Nanobody variants against an IucA/IucC-like C-terminal domain protein

A site made largely of loops poses an awkward chemical problem. Exposed backbone groups need hydrogen-bond partners, acidic and basic side chains lie close together, and the nonpolar surface comes in small patches. The target here, an aerobactin siderophore biosynthesis IucA/IucC-like C-terminal domain-containing protein from Gammaproteobacteria, presents such a site, bordered by charged and polar helical residues. The binder is a 122-residue nanobody (VHH).

Target sequence: MKGKSDFTPQAWAFLTDTLALVSAQHSDVRAARVAELCEPDRCARMLDQLSPIIGSPGRRVTASLLSKRLGFLLTGAGLYALSACNRALDVSSDNCLLEWAHDGGRWTSSLPLISLESISLAGSEREAHRTRLVTRLFAGVMQPLWQTFHEVSGVPLNMLWENAAVRVYSLYERRMAKLDDPQARARRDEDFNFLLTAPPALFGAPWNPLGRFYYPETPTVDGRTQRFRRTCCLYFKATCPAEYCQSCPLLKPRRR

Starting nanobody sequence: EVQLVESGGGLVQPGGSLRLSCAASGFTFDDYVMSWVRQAPGKGLEWIGRIHSFGFVIYNPSLESLVTISRDNSKNTLYLQMNSLRAEDTATYYCARGSGVGRRGLDGLDYWGQGTTVTVSS

Co-folded model of the target and the binder:
Amino acid sequence: MKGKSDFTPQAWAFLTDTLALVSAQHSDVRAARVAELCEPDRCARMLDQLSPIIGSPGRRVTASLLSKRLGFLLTGAGLYALSACNRALDVSSDNCLLEWAHDGGRWTSSLPLISLESISLAGSEREAHRTRLVTRLFAGVMQPLWQTFHEVSGVPLNMLWENAAVRVYSLYERRMAKLDDPQARARRDEDFNFLLTAPPALFGAPWNPLGRFYYPETPTVDGRTQRFRRTCCLYFKATCPAEYCQSCPLLKPRRR
Amino acid sequence: EVQLVESGGGLVQPGGSLRLSCAASGFTFDDYVMSWVRQAPGKGLEWIGRIHSFGFVIYNPSLESLVTISRDNSKNTLYLQMNSLRAEDTATYYCARGSGVGRRGLDGLDYWGQGTTVTVSS
Repeated sequence: MKGKSDFTPQAWAFLTDTLALVSAQHSDVRAARVAELCEPDRCARMLDQLSPIIGSPGRRVTASLLSKRLGFLLTGAGLYALSACNRALDVSSDNCLLEWAHDGGRWTSSLPLISLESISLAGSEREAHRTRLVTRLFAGVMQPLWQTFHEVSGVPLNMLWENAAVRVYSLYERRMAKLDDPQARARRDEDFNFLLTAPPALFGAPWNPLGRFYYPETPTVDGRTQRFRRTCCLYFKATCPAEYCQSCPLLKPRRR
Repeated sequence: EVQLVESGGGLVQPGGSLRLSCAASGFTFDDYVMSWVRQAPGKGLEWIGRIHSFGFVIYNPSLESLVTISRDNSKNTLYLQMNSLRAEDTATYYCARGSGVGRRGLDGLDYWGQGTTVTVSS
């Protein structure tokens, strides 16, 4: 399989097993190109078909919950490869398929790429390749998709962007917390700072959503700390009895 | 009402070629992954392959060199081209729509046609 040998066995296992990277040869029947889901009527039909499967009352809740999954899938493999592996996967709209597969209890969707080949970022052009990868992923894929979700469902754009931002924070602060290679740790930290401070144009947005939602952590009653969200992801509206995401602003302790 | 109608089956000599068609109606054809499946007499179902709305095809690896799947979204039609036919290709060929839960093979096929029979014989 082209692309697999570009990674260590451990990195490849993480990309495929944890971050759900797959070849398009293994895509689910519930899949489409980015451009197809950016057509409003097509997007609306997909959201309507998905809503009863995930227990959602309608398009607005479905769009939010799907954007949490898509945010995980779209940012996971590409940013892990960038920072942990120093390689650029092709996460452009022309190379990604978007899946919405769900079994009624869990997302079963993956991130299929038409080509799994990647570019080594060793050398003097790393910053240019990083900028191009981030722009293609955020401005090229997520922004037009979020705009379409907003148009067909009324879901707020800032909710969708925070849904994605939380996935990026989790990737850098939790999933990549213990990288063995000191150079990989340095890249992780440098790349995360770049993402938090990058110009808004890389996101196709009036402001950088990754920096905007990066709030200080708040102490909880159990002695831990937690970053609480600004927006509610609406997960509680798709569960019975109601369940809340761990960072839900409705669960935030009051300030003293 | 979802309808899938296969056609183009019949008797063909070994080494010959055949193109099967599946006419779709009652749904937005462009939204769906479509599949071909066959069943030889007395045998189980064998998935041939599937085609996404934008033309990307996933084949059963054992059949990939033997068949070509295509679609014409403007005509709501799915095609199966078969070349160098052998007696073991004798089967009923079904078109099916993908909208279920599976990733591969027969999983995730929710509507099926009645089938068209291909007989490869001298």

All structures and outcomes are computed rather than measured, with each swap judged by how a predicted interface scores. Numbering runs sequentially along each chain and follows no antibody scheme. Each design is compared with the parent sequence, meaning the best one so far, which at first is the starting nanobody.

The first design carries Ser53His in CDR2, where the serine hydrogen-bonds to Glu36 on a target helix. It scores below the parent sequence and is set aside. The model cannot place this variant reliably, so the histidine has no contacts to interpret. Plausibly a ring is too bulky to stand in for a short hydroxyl beside that carboxylate.

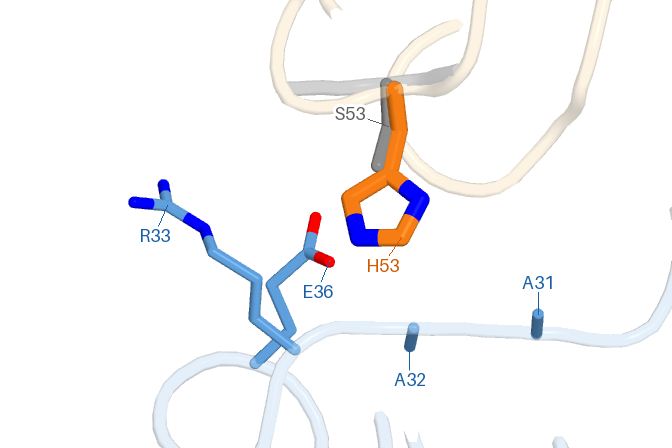
Ser53His laid onto the parent's pose near target Ala31, Ala32, Arg33 and Glu36, with the old side chain gray, the new one orange and target residues blue. These views use one predicted model apiece and draw its polar contacts as dashes; the text follows the consensus of the predictions, so the two can differ.

Arg103His changes a CDR3 residue that forms a salt bridge with target Glu99 and hydrogen-bonds to target Ser110 and the backbones of His26 and Thr108. The swap is predicted to impair binding, and the arginine stays. No dependable complex emerges. Histidine is shorter and mostly neutral, so it probably cannot span the partners that a guanidinium group reaches.

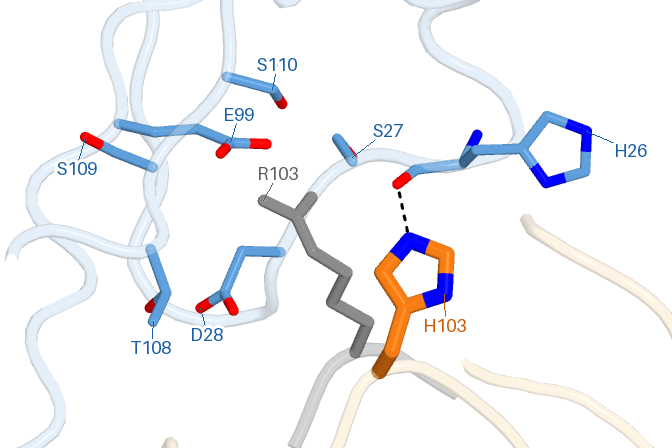
Arg103His with target His26, Glu99, Thr108 and Ser110.

In Gly100Glu, an acidic side chain is added to a CDR3 residue whose backbone hydrogen-bonds to target Arg30. This design scores below the parent sequence and is dropped. Its placement on the target is uncertain. Although an acid near an arginine looks attractive, the loop may depend on backbone angles that glycine adopts more easily.

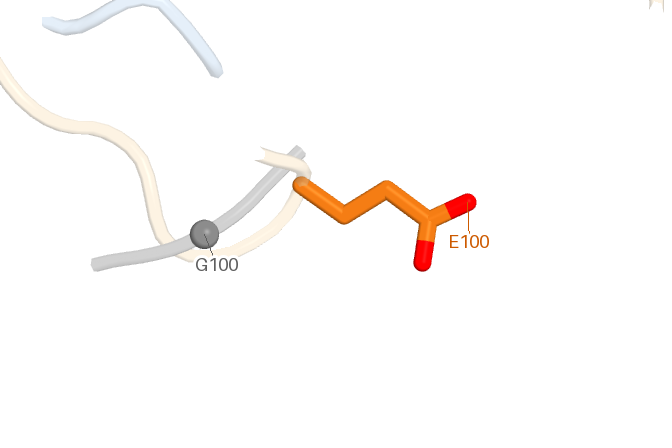
Gly100Glu, with no target residue near enough to be drawn.

Val33Ile enlarges by one carbon a CDR1 side chain that rests against target Val29. The prediction is for impaired binding, so the parent sequence is unchanged. The variant has no trustworthy modelled position. Since both residues are nonpolar and branched, limited room beside the target valine is a reasonable guess at the cause.

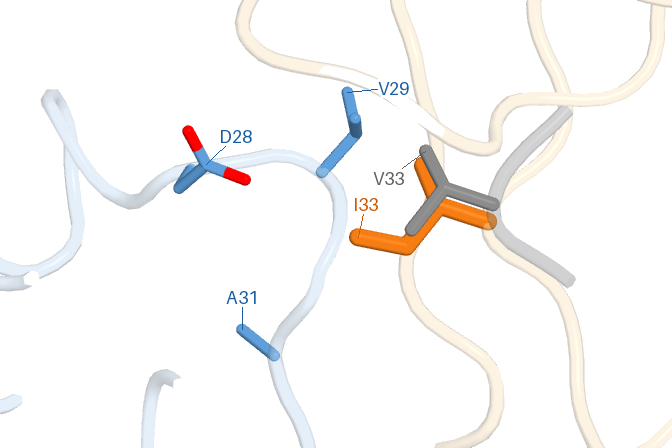
Val33Ile beside target Asp28, Val29 and Ala31.

Arg104Gly removes a CDR3 side chain that lies against target His26. The design scores above the parent sequence and takes its place. Gly104 makes no lasting contact with the target, so contacts do not explain the gain. Glycine may let the loop turn more comfortably after binder Arg103, or shedding a positive charge may help near an arginine-rich site.

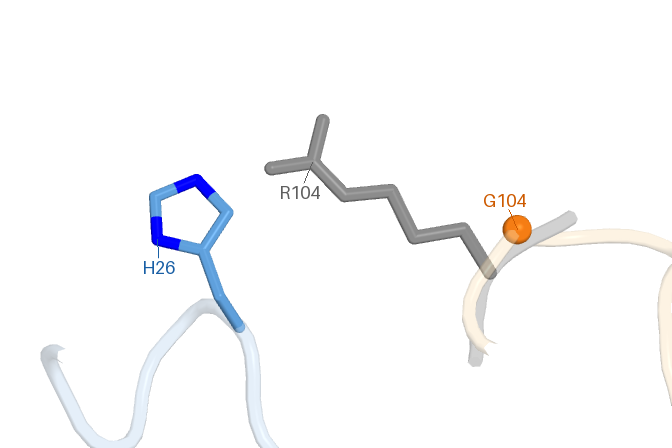
Arg104Gly next to target His26.

With Gly104 carried forward, Gly102Arg alters a CDR3 glycine that only grazes target Asp28, Val29 and Arg30. It scores far below the parent sequence and is discarded. The model settles on no clear binding arrangement. A long cationic side chain may keep the two loops apart, and it could also be repelled by target Arg30.

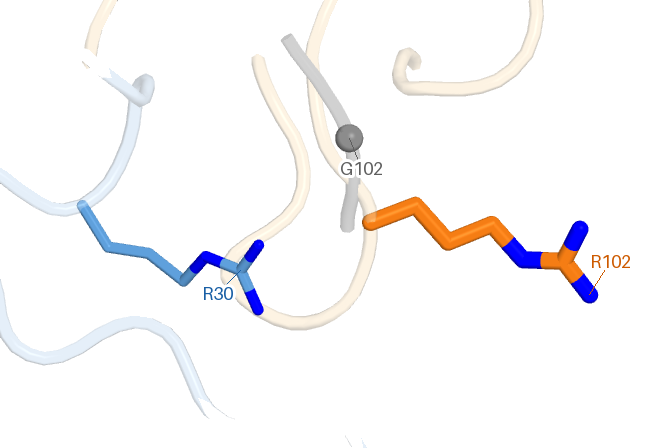
Gly102Arg near target Arg30.

Arg103His now appears in the Gly104 background. Here the arginine keeps its links to target His26, Glu99, Thr108 and Ser110 and also leans on Asp28. Binding is predicted to be greatly impaired, and the swap is not kept. The complex is again poorly defined, which suggests that a neighbouring glycine does not make up for histidine's lack of reach and charge.

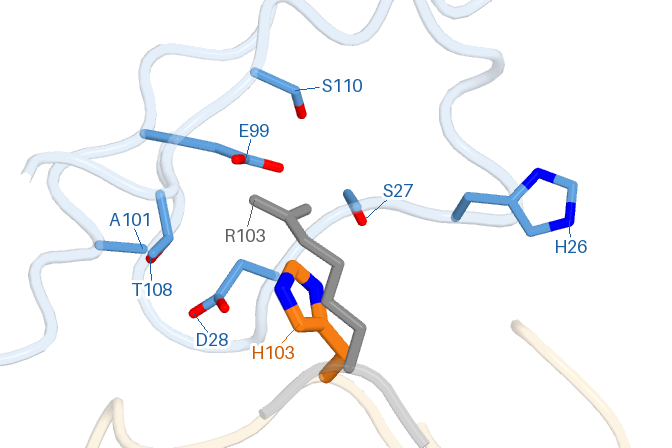
Arg103His in the Gly104 background, among target His26, Asp28, Glu99, Thr108 and Ser110.

Asp31Gln puts a neutral amide in CDR1. The aspartate forms salt bridges with target Arg42 and Arg45, and it also sits against Arg42 and hydrogen-bonds to it through its own backbone. The result falls far below the parent sequence, which stands. Glutamine's contacts cannot be read from so uncertain a structure, but the likely cost is the negative charge that complements the two helical arginines.

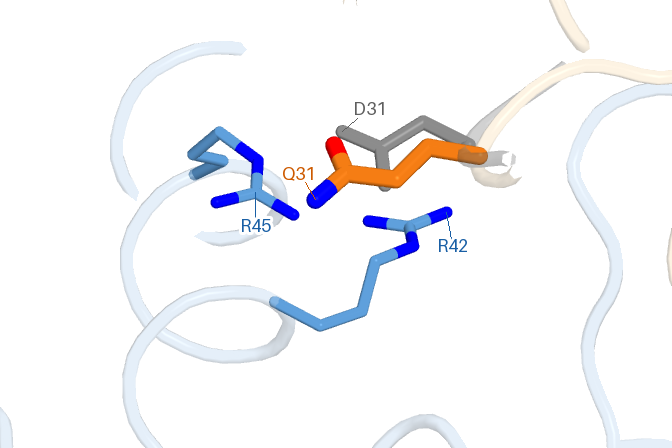
Asp31Gln laid onto the parent's pose, with target Arg42 and Arg45.

Arg103Met substitutes a long, uncharged side chain for the CDR3 arginine that pairs with target Glu99 and hydrogen-bonds to the surrounding loops. This swap is predicted to impair binding severely and is left behind. No reliable pose is found. Methionine offers length without charge or hydrogen-bond donors, so together with histidine it points to the guanidinium group as the feature that matters.

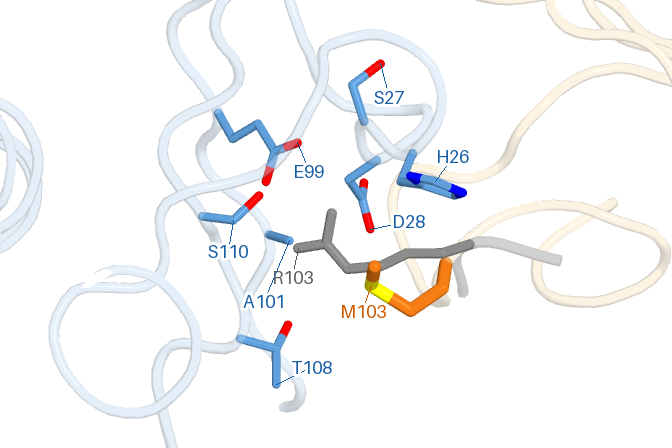
Arg103Met surrounded by target His26, Asp28, Glu99, Thr108 and Ser110.

Val101Ser places a small hydroxyl in CDR3, where valine makes only glancing contact with target Arg30. The design scores far above the parent sequence and becomes the new one. Ser101 hydrogen-bonds to target Asp28 and rests against Arg30. The backbone hydrogen bond to target Arg30 passes from binder Gly100 to Ser99, binder Phe56 gains contact with target Gln25, and binder Arg50 loses contact with target Val29. A small polar group probably suits this charged stretch better than valine's methyl groups, and the adjustment of the loop may contribute.

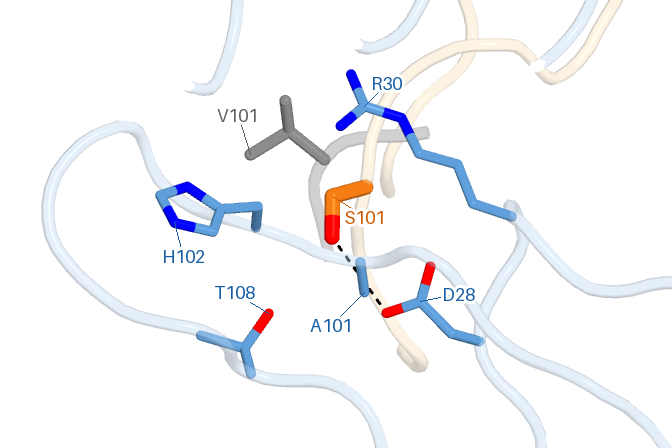
Val101Ser with target Asp28, Arg30, Ala101 and His102.

On the parent sequence bearing Val101Ser + Arg104Gly, Val33Pro changes the CDR1 valine that touches target Val29. It is predicted to improve binding and is carried forward. Pro33 still meets that target valine, and now binder Arg50 and His52 do too. Proline's compact ring may leave these neighbours room to close in, an interpretation that also fits the lower score of the larger isoleucine.

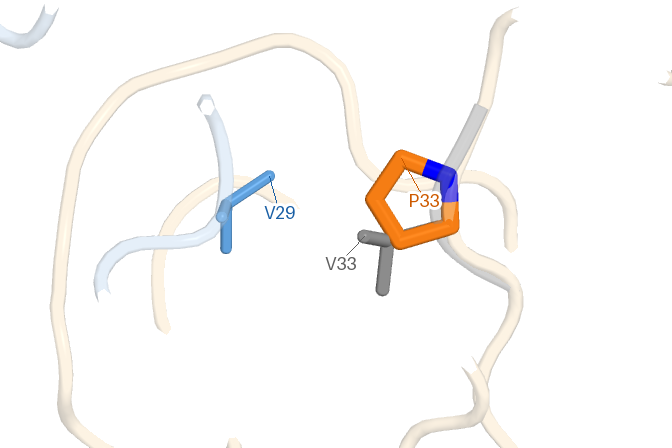
Val33Pro against target Val29.

Gly102Tyr introduces an aromatic ring into CDR3. In the current parent sequence, this glycine's backbone hydrogen-bonds to target Asp28 and to the backbone of target Val29. The variant scores far below its parent, so glycine remains. Its binding geometry is unresolved. Backbone pairing needs a close approach, and both tyrosine and arginine probably obstruct that approach or distort the turn.

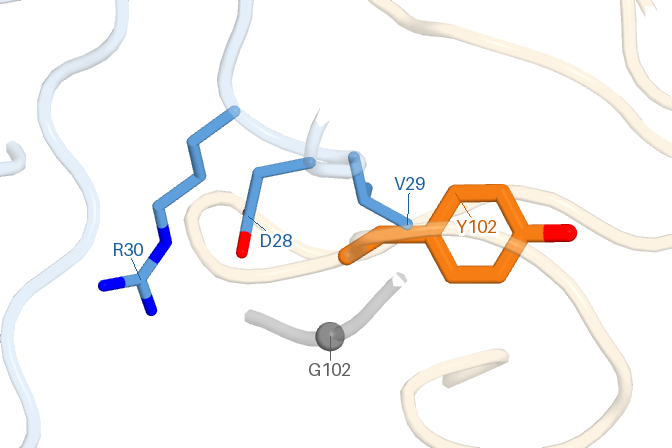
Gly102Tyr laid onto the parent's pose, beside target Asp28, Val29 and Arg30.

Ser53Leu exchanges the CDR2 hydroxyl that bonds to target Glu36 for a branched hydrocarbon. Predicted binding is much impaired, and the design is not retained. The nanobody shifts on the target, leaving Leu53 just brushing target Gln49. Binder Arg50 gains a hydrogen bond to target Ser27, and binder His52 bonds to the backbones of target Val29 and Ala31, but binder Asp31 loses its hold on target Arg42, salt bridge included. As with histidine, the position seems unable to take a larger residue in place of serine, and here the disturbance reaches CDR1.

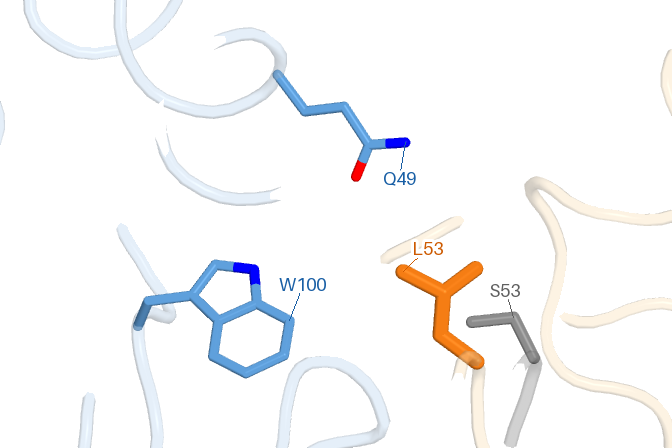
Ser53Leu, with the parent binder laid onto the new pose, near target Gln49 and Trp100.

Ser101Gln lengthens a polar CDR3 side chain that, in the current parent sequence, hydrogen-bonds to target Arg30. It scores below the parent, and serine is kept. Gln101 lies against target Arg30 and Ala101 and hydrogen-bonds to the backbone of target His102. However, the hydrogen bond to Arg30 is gone, and binder His52 no longer touches target Val29. Taken with valine, this suggests that the position needs small size as well as polarity.

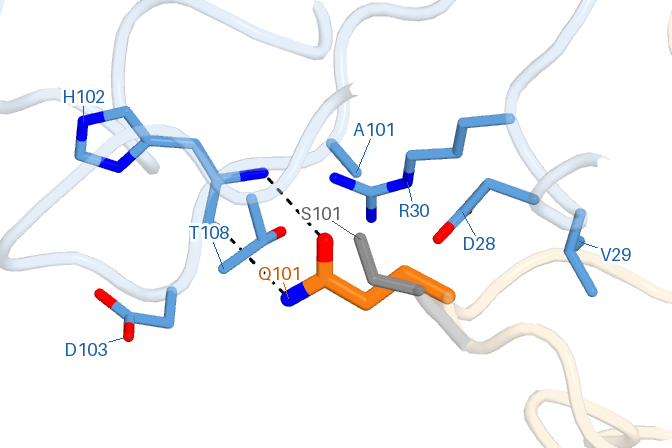
Ser101Gln with target Val29, Arg30, Ala101 and His102.

The best design overall is Val33Pro + Val101Ser + Arg104Gly. It scores far above the starting nanobody, and its interface is predicted with confidence.

Final nanobody sequence: EVQLVESGGGLVQPGGSLRLSCAASGFTFDDYPMSWVRQAPGKGLEWIGRIHSFGFVIYNPSLESLVTISRDNSKNTLYLQMNSLRAEDTATYYCARGSGSGRGGLDGLDYWGQGTTVTVSS

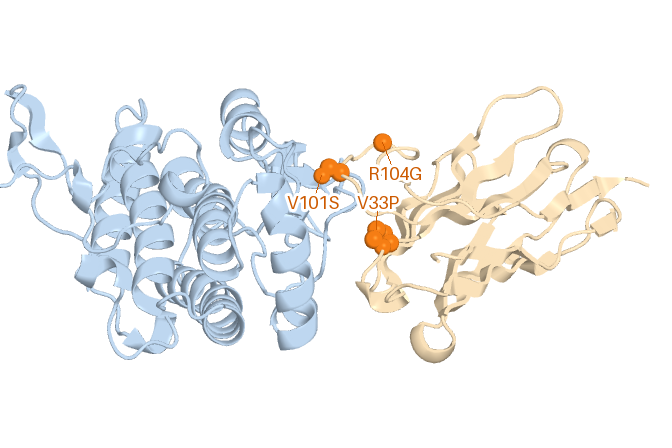
The whole final complex, with the target pale blue, the binder pale orange and the side chains that differ from the start as orange spheres.

The predictions favor a binder with charged anchors on either side of a close fit to the target loop from Ala24 to Arg33. Binder position 31 wants an acid facing target Arg42 and Arg45. Position 103 wants arginine, which reaches target Glu99, Ser110 and nearby backbone groups at once. Serine is preferred at binder position 53, opposite target Glu36, and at 101, beside target Asp28 and Arg30. Glycine suits binder position 102, where the backbones pair, and outscores arginine at 104. At binder position 33, compact proline is favored, sharing target Val29 with binder Arg50 and His52.

Other contacts in the final model are untested by swaps. Binder Tyr32 hydrogen-bonds to target Gln49, Phe54 covers target Ala32, Arg33, Glu36 and Leu97, and Phe56 and Ile58 lie over the target's Ala24 and Gln25 patch.

The predictions argue against neutralizing binder Asp31 or Arg103, placing glutamate at 100, or putting bulkier side chains at 33, 53, 101 or 102. Along this target loop they favor small residues that let the chains approach closely, even where a longer one could reach additional partners.